How does a small protein grip a surface that mixes an exposed strand edge, greasy side chains and acidic loops? Backbone groups need hydrogen-bond partners, nonpolar patches need cover, and charges need either water or an opposite charge. This site on a phosphotransferase from Bacillales poses all three problems to a 74-residue minibinder. Every structure and binding outcome here is computed, and none has been measured.

Target sequence: MVNELFNHYVKYDQNASWGRLDGIPQQTWYDFNRSSLESARTNIRDLLPNEDYFKVESIVERIASVEKQETKYLLHGDTGVHNLVFQNNTLSGIIDPSPMVGPIIYDFTYAFCSSSDDLNIETLLSTFSLLKQVPIEETRLIEEVIFQLYTRIGICIRVHPHDLEGYLKAWEYWKQLS

Starting binder: GITDTRIKRIIQLAKLLAPLIIVIHGVDDDTEIDTRLEYDYDDDGNVDKVTVVLSFVDSDGNEVEFRIIYRVNQ

Backbone model:
Amino acid sequence: MVNELFNHYVKYDQNASWGRLDGIPQQTWYDFNRSSLESARTNIRDLLPNEDYFKVESIVERIASVEKQETKYLLHGDTGVHNLVFQNNTLSGIIDPSPMVGPIIYDFTYAFCSSSDDLNIETLLSTFSLLKQVPIEETRLIEEVIFQLYTRIGICIRVHPHDLEGYLKAWEYWKQLS
Amino acid sequence: GITDTRIKRIIQLAKLLAPLIIVIHGVDDDTEIDTRLEYDYDDDGNVDKVTVVLSFVDSDGNEVEFRIIYRVNQ
Repeated sequence: MVNELFNHYVKYDQNASWGRLDGIPQQTWYDFNRSSLESARTNIRDLLPNEDYFKVESIVERIASVEKQETKYLLHGDTGVHNLVFQNNTLSGIIDPSPMVGPIIYDFTYAFCSSSDDLNIETLLSTFSLLKQVPIEETRLIEEVIFQLYTRIGICIRVHPHDLEGYLKAWEYWKQLS
Repeated sequence: GITDTRIKRIIQLAKLLAPLIIVIHGVDDDTEIDTRLEYDYDDDGNVDKVTVVLSFVDSDGNEVEFRIIYRVNQ
């Protein structure tokens, strides 16, 4: 996935809005992240303590405080191993894309959190080492995963409730790493 | 069932992804890309998949088909 998709992502019009191309345009990446956080909180309700929301809110605020000119990329927007088709080891198709404007790390962490299997730090660092153009520190990388996992739990409650137990177990592991 | 509005949205989204497909296959921005739709049906005869097939010639002269697959009712 990393060598066949994420390392091939192309820059988008840097004057374009952030977010899903068929959704509400966002003026900043912070606005997109803030919207995602509040949507997740609405779905999570009392399933997780308010402390967990405030931890993730602090992460979103820290991302914004050091957010410089983030480069706009055209993203798949719904990455997972089952959404890629290969022929002769070449990417020959994609499944159910939701194209969006965002940073590459969004799709990478979305894909990493798209299954609760192997959702651990060793796997994260091994796969992240293959990304060519995302120079972020390990602390920031872990924060990006914690945020994505929180939003994944929110989605899971609404859409995939049978998967929720696996993600809640992963959440207890991941929230302790920041 | 799938509607004309949904099909138009699928085609529009497929066209927005063309720049990514171009880079993956190493072709020029001005490469001619042909499009067509393929439909797959469930046992009841309802459309369960719509594929936008992009056809072009890559920089090595090979004919390539790239598939953008939308599963109905996902």

In the starting model, the binder's third strand, from Phe66 to Arg71, pairs with the target's backbone between Ser92 and Asp96. The binder's first helix lies across target residues including His8, Val10, Leu21, Leu74 and Pro99. Each variant edits the template, meaning the best binder so far.

Q: Binder Arg67, in the third strand, forms backbone hydrogen bonds with target Ser92 and Ile94. Is Arg67 to Gln harmful or helpful?

A: Neither, according to the prediction. Gln keeps the same bonds, although binder Leu17 loses touch with target Leu74. Strand pairing uses main-chain atoms, which probably explains why this side-chain swap is tolerated. The template keeps Arg67.

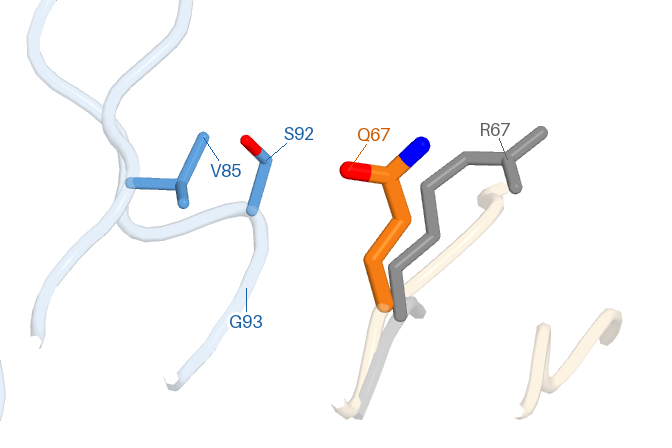
Arg67 to Gln, with the old side chain in gray, the new one in orange, and target Val85, Ser92 and Gly93 in blue. Throughout, dashed lines are the polar contacts of just the one model drawn; the text follows the consensus of the predictions, so the two can differ.

Q: Binder Glu32 sits in a loop and makes no lasting contact with the target. What verdict describes the predicted binding consequence of Glu32 to Pro?

A: None. Pro also stays clear of the target. Proline can stiffen a loop, but any stiffening brings no evident benefit here, and the edit is left behind.

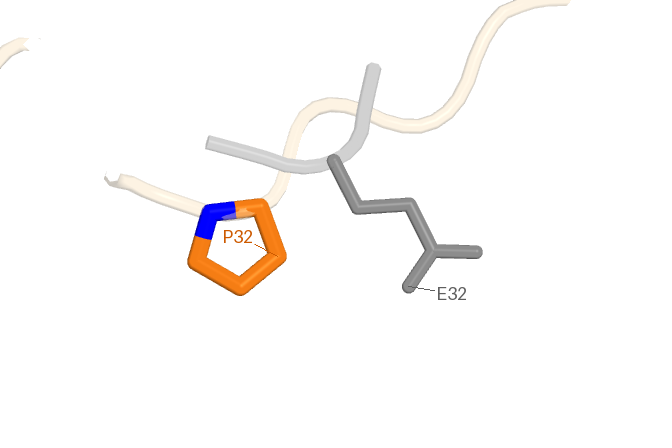
Glu32 to Pro, with no target residue near enough to draw.

Q: Binder Val23, on the first helix, rests against target Val10. Should Val23 to Arg be avoided?

A: No, it boosts predicted binding. Arg still touches target Val10, adds His8 and hydrogen-bonds to the backbone of Tyr9. Along the helix, binder Arg9 gains contact with target Asp22 and a hydrogen bond to the backbone of target Leu21, which binder Leu13 now touches too. A polar tip plausibly satisfies backbone that valine cannot. Arg23 enters the template.

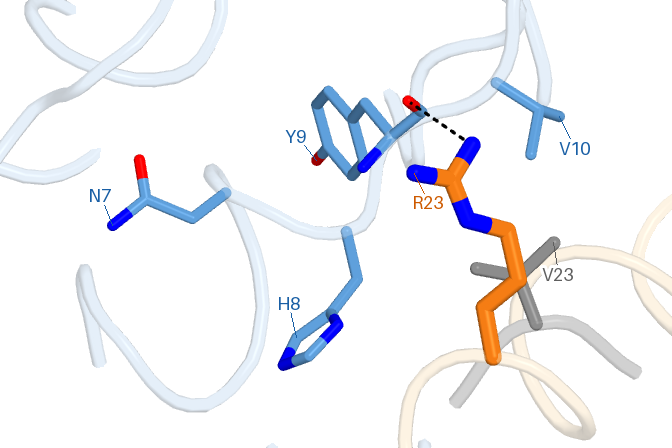
Val23 to Arg beside target Asn7, His8, Tyr9 and Val10.

Q: Binder Phe66, on the pairing strand, lies across target Leu91, Ser92, Gly93 and Ile94. Suppose someone changes Phe66 to Val. Would that be an upgrade for binding?

A: No, a predicted downgrade. Val reaches only target Ser92, and binder Ile68 loses target Ile94. New contacts from binder Ile21 and His25, to target Ile94 and Thr90 respectively, do not make up the difference. The broad ring seems to cover a stretch that a small side chain cannot span, and Phe66 stays.

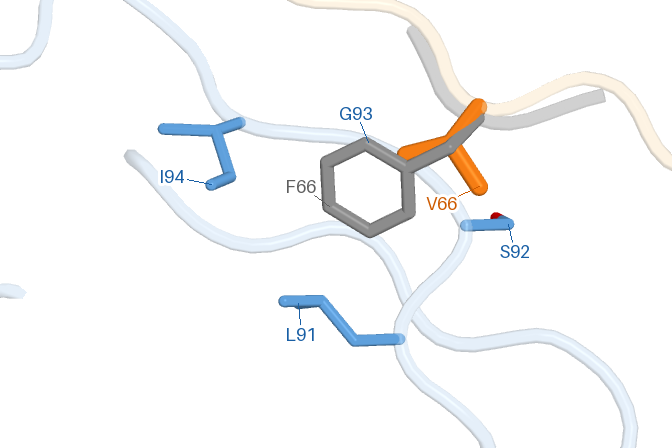
Phe66 to Val beside target Leu91, Ser92, Gly93 and Ile94.

Q: Binder Arg67 still pairs through its backbone with target Ser92 and Ile94. Should I expect Arg67 to Leu to boost binding?

A: No, expect essentially no change. The pairing survives, while binder Arg9 loses its hydrogen bond to target Leu21. With both Gln and Leu tolerated, the positive charge at this position appears dispensable. The template is unchanged.

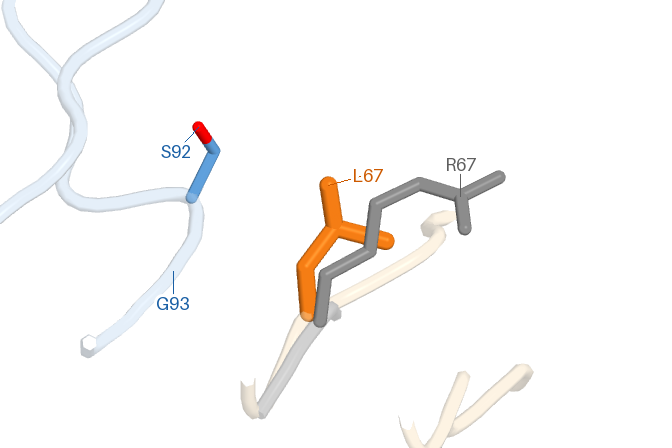
Arg67 to Leu near target Ser92 and Gly93.

Q: Binder Ile68, next along the strand, nestles against target Ile94 and Pro97. Is Ile68 to Leu harmful or helpful?

A: Neither, as modelled. Leu keeps target Ile94 but lets go of Pro97, and binder Leu13 parts from target Leu21. The position seems to accept some variation in nonpolar shape. The edit is not carried forward.

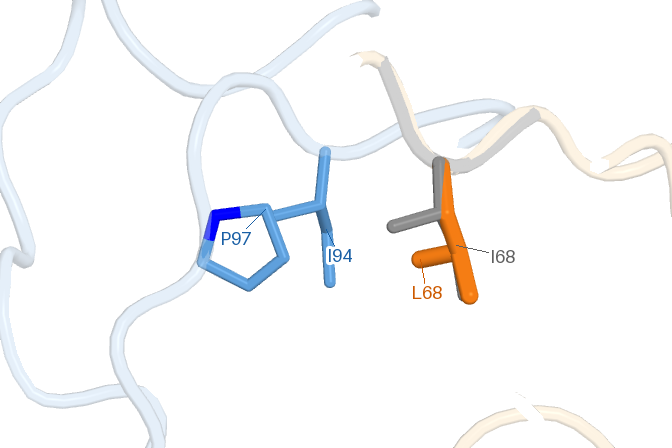
Ile68 to Leu with target Ile94 and Pro97.

Q: Binder Leu17 extends from the first helix to target Leu74, Pro97 and Pro99. What verdict describes the predicted binding consequence of Leu17 to Ile?

A: Decline. Ile retains the target prolines but trades Leu74 for Ile94. The side chains are equal in size, so shape is the likely cause: isoleucine branches next to the backbone, which shifts its bulk and suits a helix less well. Leu17 stays.

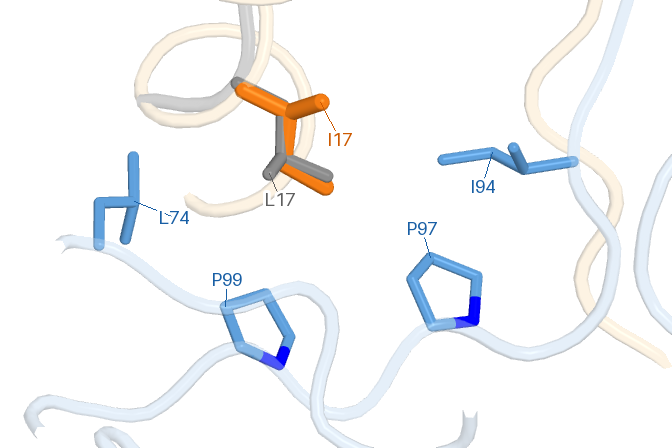
Leu17 to Ile among target Leu74, Ile94, Pro97 and Pro99.

Q: Binder Leu20, a helical turn further on, leans against target His8 and Tyr9. Should Leu20 to Phe be avoided?

A: Yes, predicted binding drops. Phe keeps target His8 but meets Leu5 in place of Tyr9, and binder Arg9 loses its hydrogen bond to target Leu21. The rigid ring may be too bulky to settle where leucine does. The template keeps Leu20.

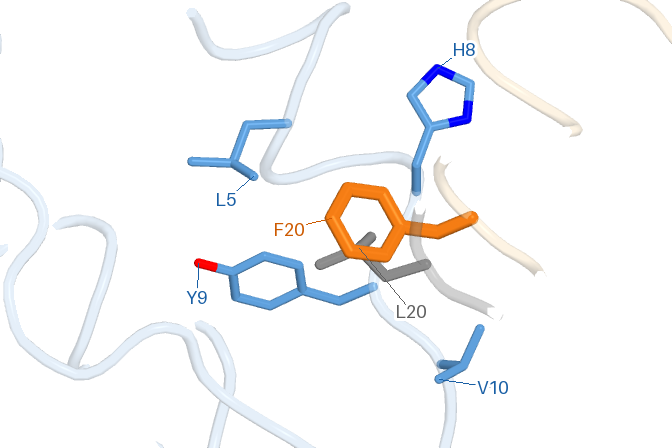
Leu20 to Phe beside target Leu5, His8, Tyr9 and Val10.

Q: Binder Leu17 touches target Leu74, Pro97 and Pro99, while binder Tyr70 meets that same Pro97 from the strand. Suppose someone combines Leu17 to Asn with Tyr70 to Lys. Would that be an upgrade?

A: No, a downgrade in computed binding. Asn17 only grazes target Ile94, and Lys70 hardly reaches target Asp96. Binder Arg23 gains a hydrogen bond to the backbone of target His8, while binder Arg9 leaves target Asp22. Removing nonpolar cover from the prolines is a likely cost, though neither edit can be blamed alone. Both are dropped.

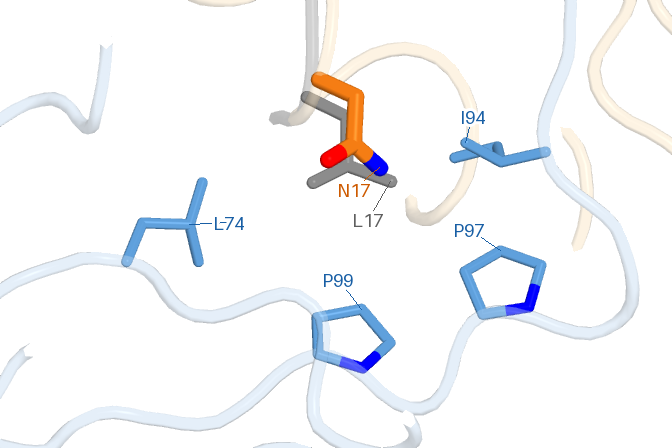
Leu17 to Asn with target Leu74, Ile94, Pro97 and Pro99.

Q: The template thus still has Leu17 against target Leu74, Pro97 and Pro99. Should I expect Leu17 to Val to boost binding?

A: No, expect a decline. Val makes only glancing contact with target Leu74, Ile94 and Pro99, although binder Leu16 picks up target Leu21. Taken with the Ile variant, this suggests that the patch needs leucine's reach and shape as well as its greasiness. Leu17 remains.

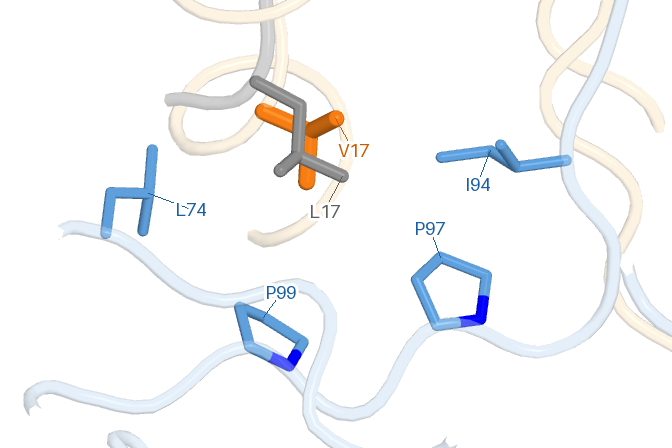
Leu17 to Val among target Leu74, Ile94, Pro97 and Pro99.

Q: Back on the strand, binder Arg67 has its backbone bonds to target Ser92 and Ile94. Is Arg67 to Thr harmful or helpful?

A: Harmful, the prediction says. Thr preserves those bonds and is generally comfortable in strands. Binder Leu13 loses target Leu21, but that also happens in the neutral Ile68 to Leu variant, so the contacts do not explain the decline. Arg67 stays.

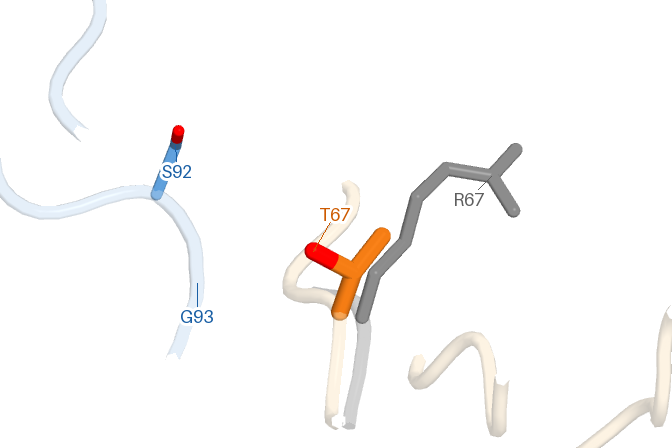
Arg67 to Thr near target Ser92 and Gly93.

Q: On the helix, binder Arg23 touches target His8 and Val10 and bonds to the backbone of Tyr9. What verdict describes the predicted binding consequence of Arg23 to Asn?

A: Improvement. Asn keeps target Val10 and hydrogen-bonds to the backbone of His8 instead. Binder Leu13 shifts from target Leu21 to Asp22, binder Leu16 and Pro19 gain target Leu21 and Leu74 respectively, and binder Arg9 loses its bond to target Leu21. A shorter hydrogen-bond donor may let the helix settle more favorably. Asn23 joins the template.

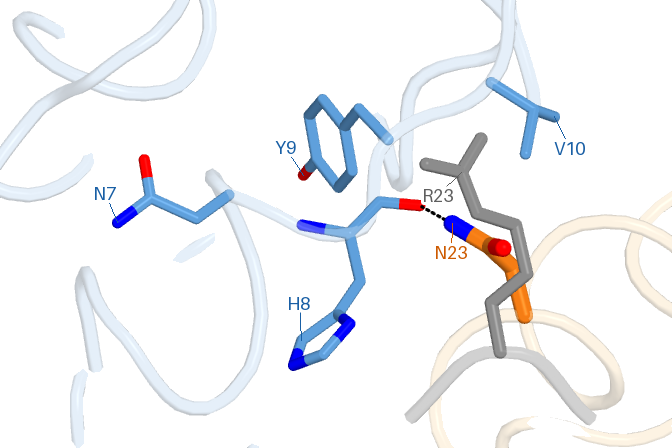
Arg23 to Asn beside target Asn7, His8, Tyr9 and Val10.

Q: Binder Asn23 now bonds to the backbone of target His8 and rests on Val10. Should Asn23 to Tyr be avoided?

A: Yes, predicted binding drops sharply. Tyr touches both target residues but makes no backbone hydrogen bond, and the contacts just gained by binder Leu13, Leu16 and Pro19 disappear. Val also lacks such a bond, whereas Arg and Asn each supply it, so the bond probably matters; the ring may also displace the helix. Asn23 stays.

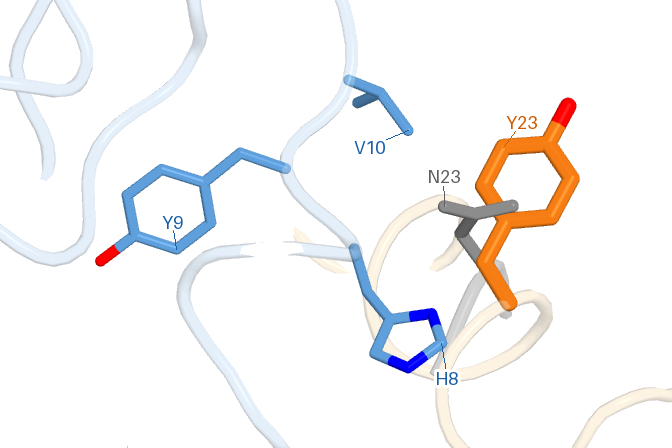
Asn23 to Tyr with target His8, Tyr9 and Val10.

Q: In the current template, helix residue Arg9 forms a salt bridge with target Asp22. Binder Arg71, on the strand, touches target Ile95 and Asp96, holding the latter by a salt bridge and a backbone hydrogen bond. Should I expect Arg9 to Lys together with Arg71 to Val to boost binding?

A: No, expect little change. Lys9 still touches target Asp22, and Val71 keeps its contact and backbone bond with target Asp96, but the salt bridges and the Ile95 contact are gone. Those bridges may add little because water competes for the charges, though the paired edits could mask each other. Neither is kept.

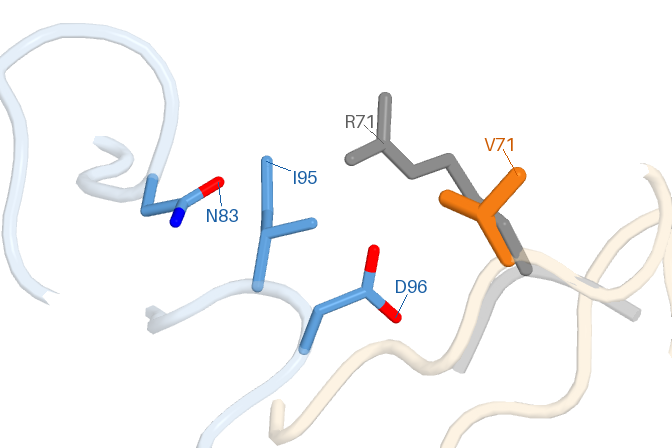
Arg71 to Val near target Asn83, Ile95 and Asp96.

Q: Binder Ile24, on the helix, touches target His8, and binder Tyr70 covers target Pro97. Suppose someone changes Ile24 to Thr and Tyr70 to Glu. Would that be an upgrade?

A: No, a large predicted downgrade. Thr24 keeps target His8, which binder Asn23 now also leans on, but Glu70 gives up target Pro97 and puts a negative charge near Asp96. Binder Leu13, Leu17 and Pro19 lose target Asp22, Pro99 and Leu74 respectively. Charge repulsion and lost nonpolar cover are plausible causes, but the edits' shares cannot be separated. The template takes neither.

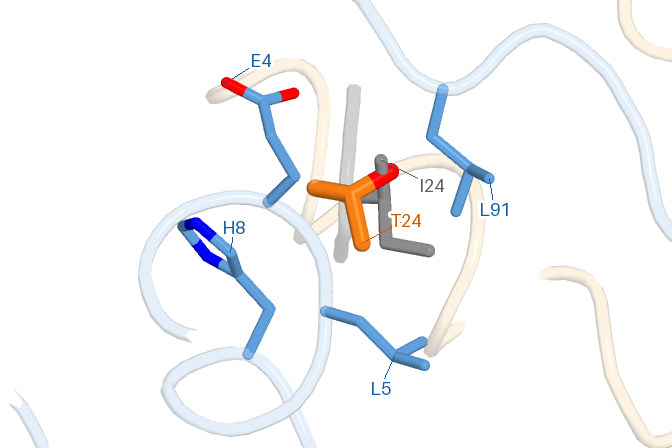
Ile24 to Thr beside target Glu4, Leu5, His8 and Leu91.

Q: Binder Leu13, on the helix, lies against target Asp22 and Pro99, and binder Ile68, on the strand, against target Ile94 and Pro97. Is Leu13 to Arg combined with Ile68 to Val harmful or helpful?

A: Helpful, by the prediction. Arg13 forms a salt bridge with target Asp22 while still touching Pro99, and Val68 keeps target Ile94 and Pro97. Binder Leu16 gains target Pro99, and binder Tyr70 gains target Asp96 and a hydrogen bond to the backbone of Pro97. Arginine's nonpolar stem and charged tip plausibly suit a spot between a proline and an acid, while valine may let the strand settle closer. Neither edit is tested alone, and both enter the template.

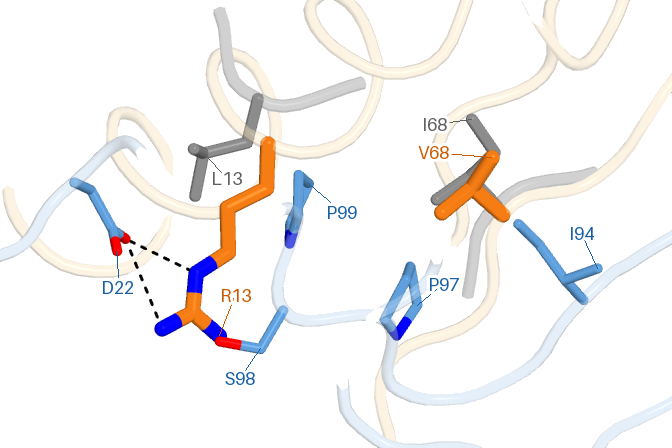
Leu13 to Arg and Ile68 to Val with target Asp22, Ile94, Pro97, Ser98 and Pro99.

The best design overall carries Leu13 to Arg, Val23 to Asn and Ile68 to Val. It is predicted to bind far better than the starting binder, and its interface is modelled with confidence.

Final binder: GITDTRIKRIIQRAKLLAPLIINIHGVDDDTEIDTRLEYDYDDDGNVDKVTVVLSFVDSDGNEVEFRVIYRVNQ

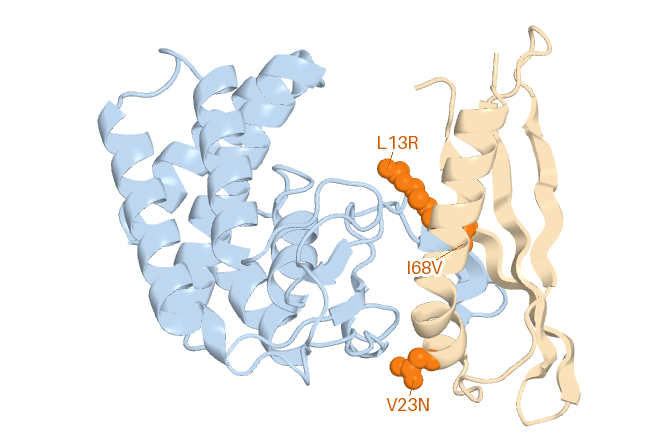
The final complex, with the target in pale blue, the binder in pale orange and the side chains that differ from the start as orange spheres.

Against this target, the predictions favor a binder strand that pairs with the target's Ser92 to Asp96 stretch through the backbone of binder positions 67, 69 and 71. Alongside that pairing they favor a broad ring at Phe66, an aliphatic side chain at 68 and, judging only from combined edits, Tyr70 over target Pro97. On the binder helix, they favor leucine at 17 and 20, a compact donor such as Asn at 23 to meet the target's backbone, and Arg at 13 facing target Asp22, at least when accompanied by Val68.

In the binder, the predictions argue against Val at 66, Ile or Val at 17, Phe at 20, Tyr at 23 and, for reasons unexplained, Thr at 67. They also disfavor paired polar replacements at 17 and 70 or at 24 and 70, especially the pair that places an acid beside target Asp96.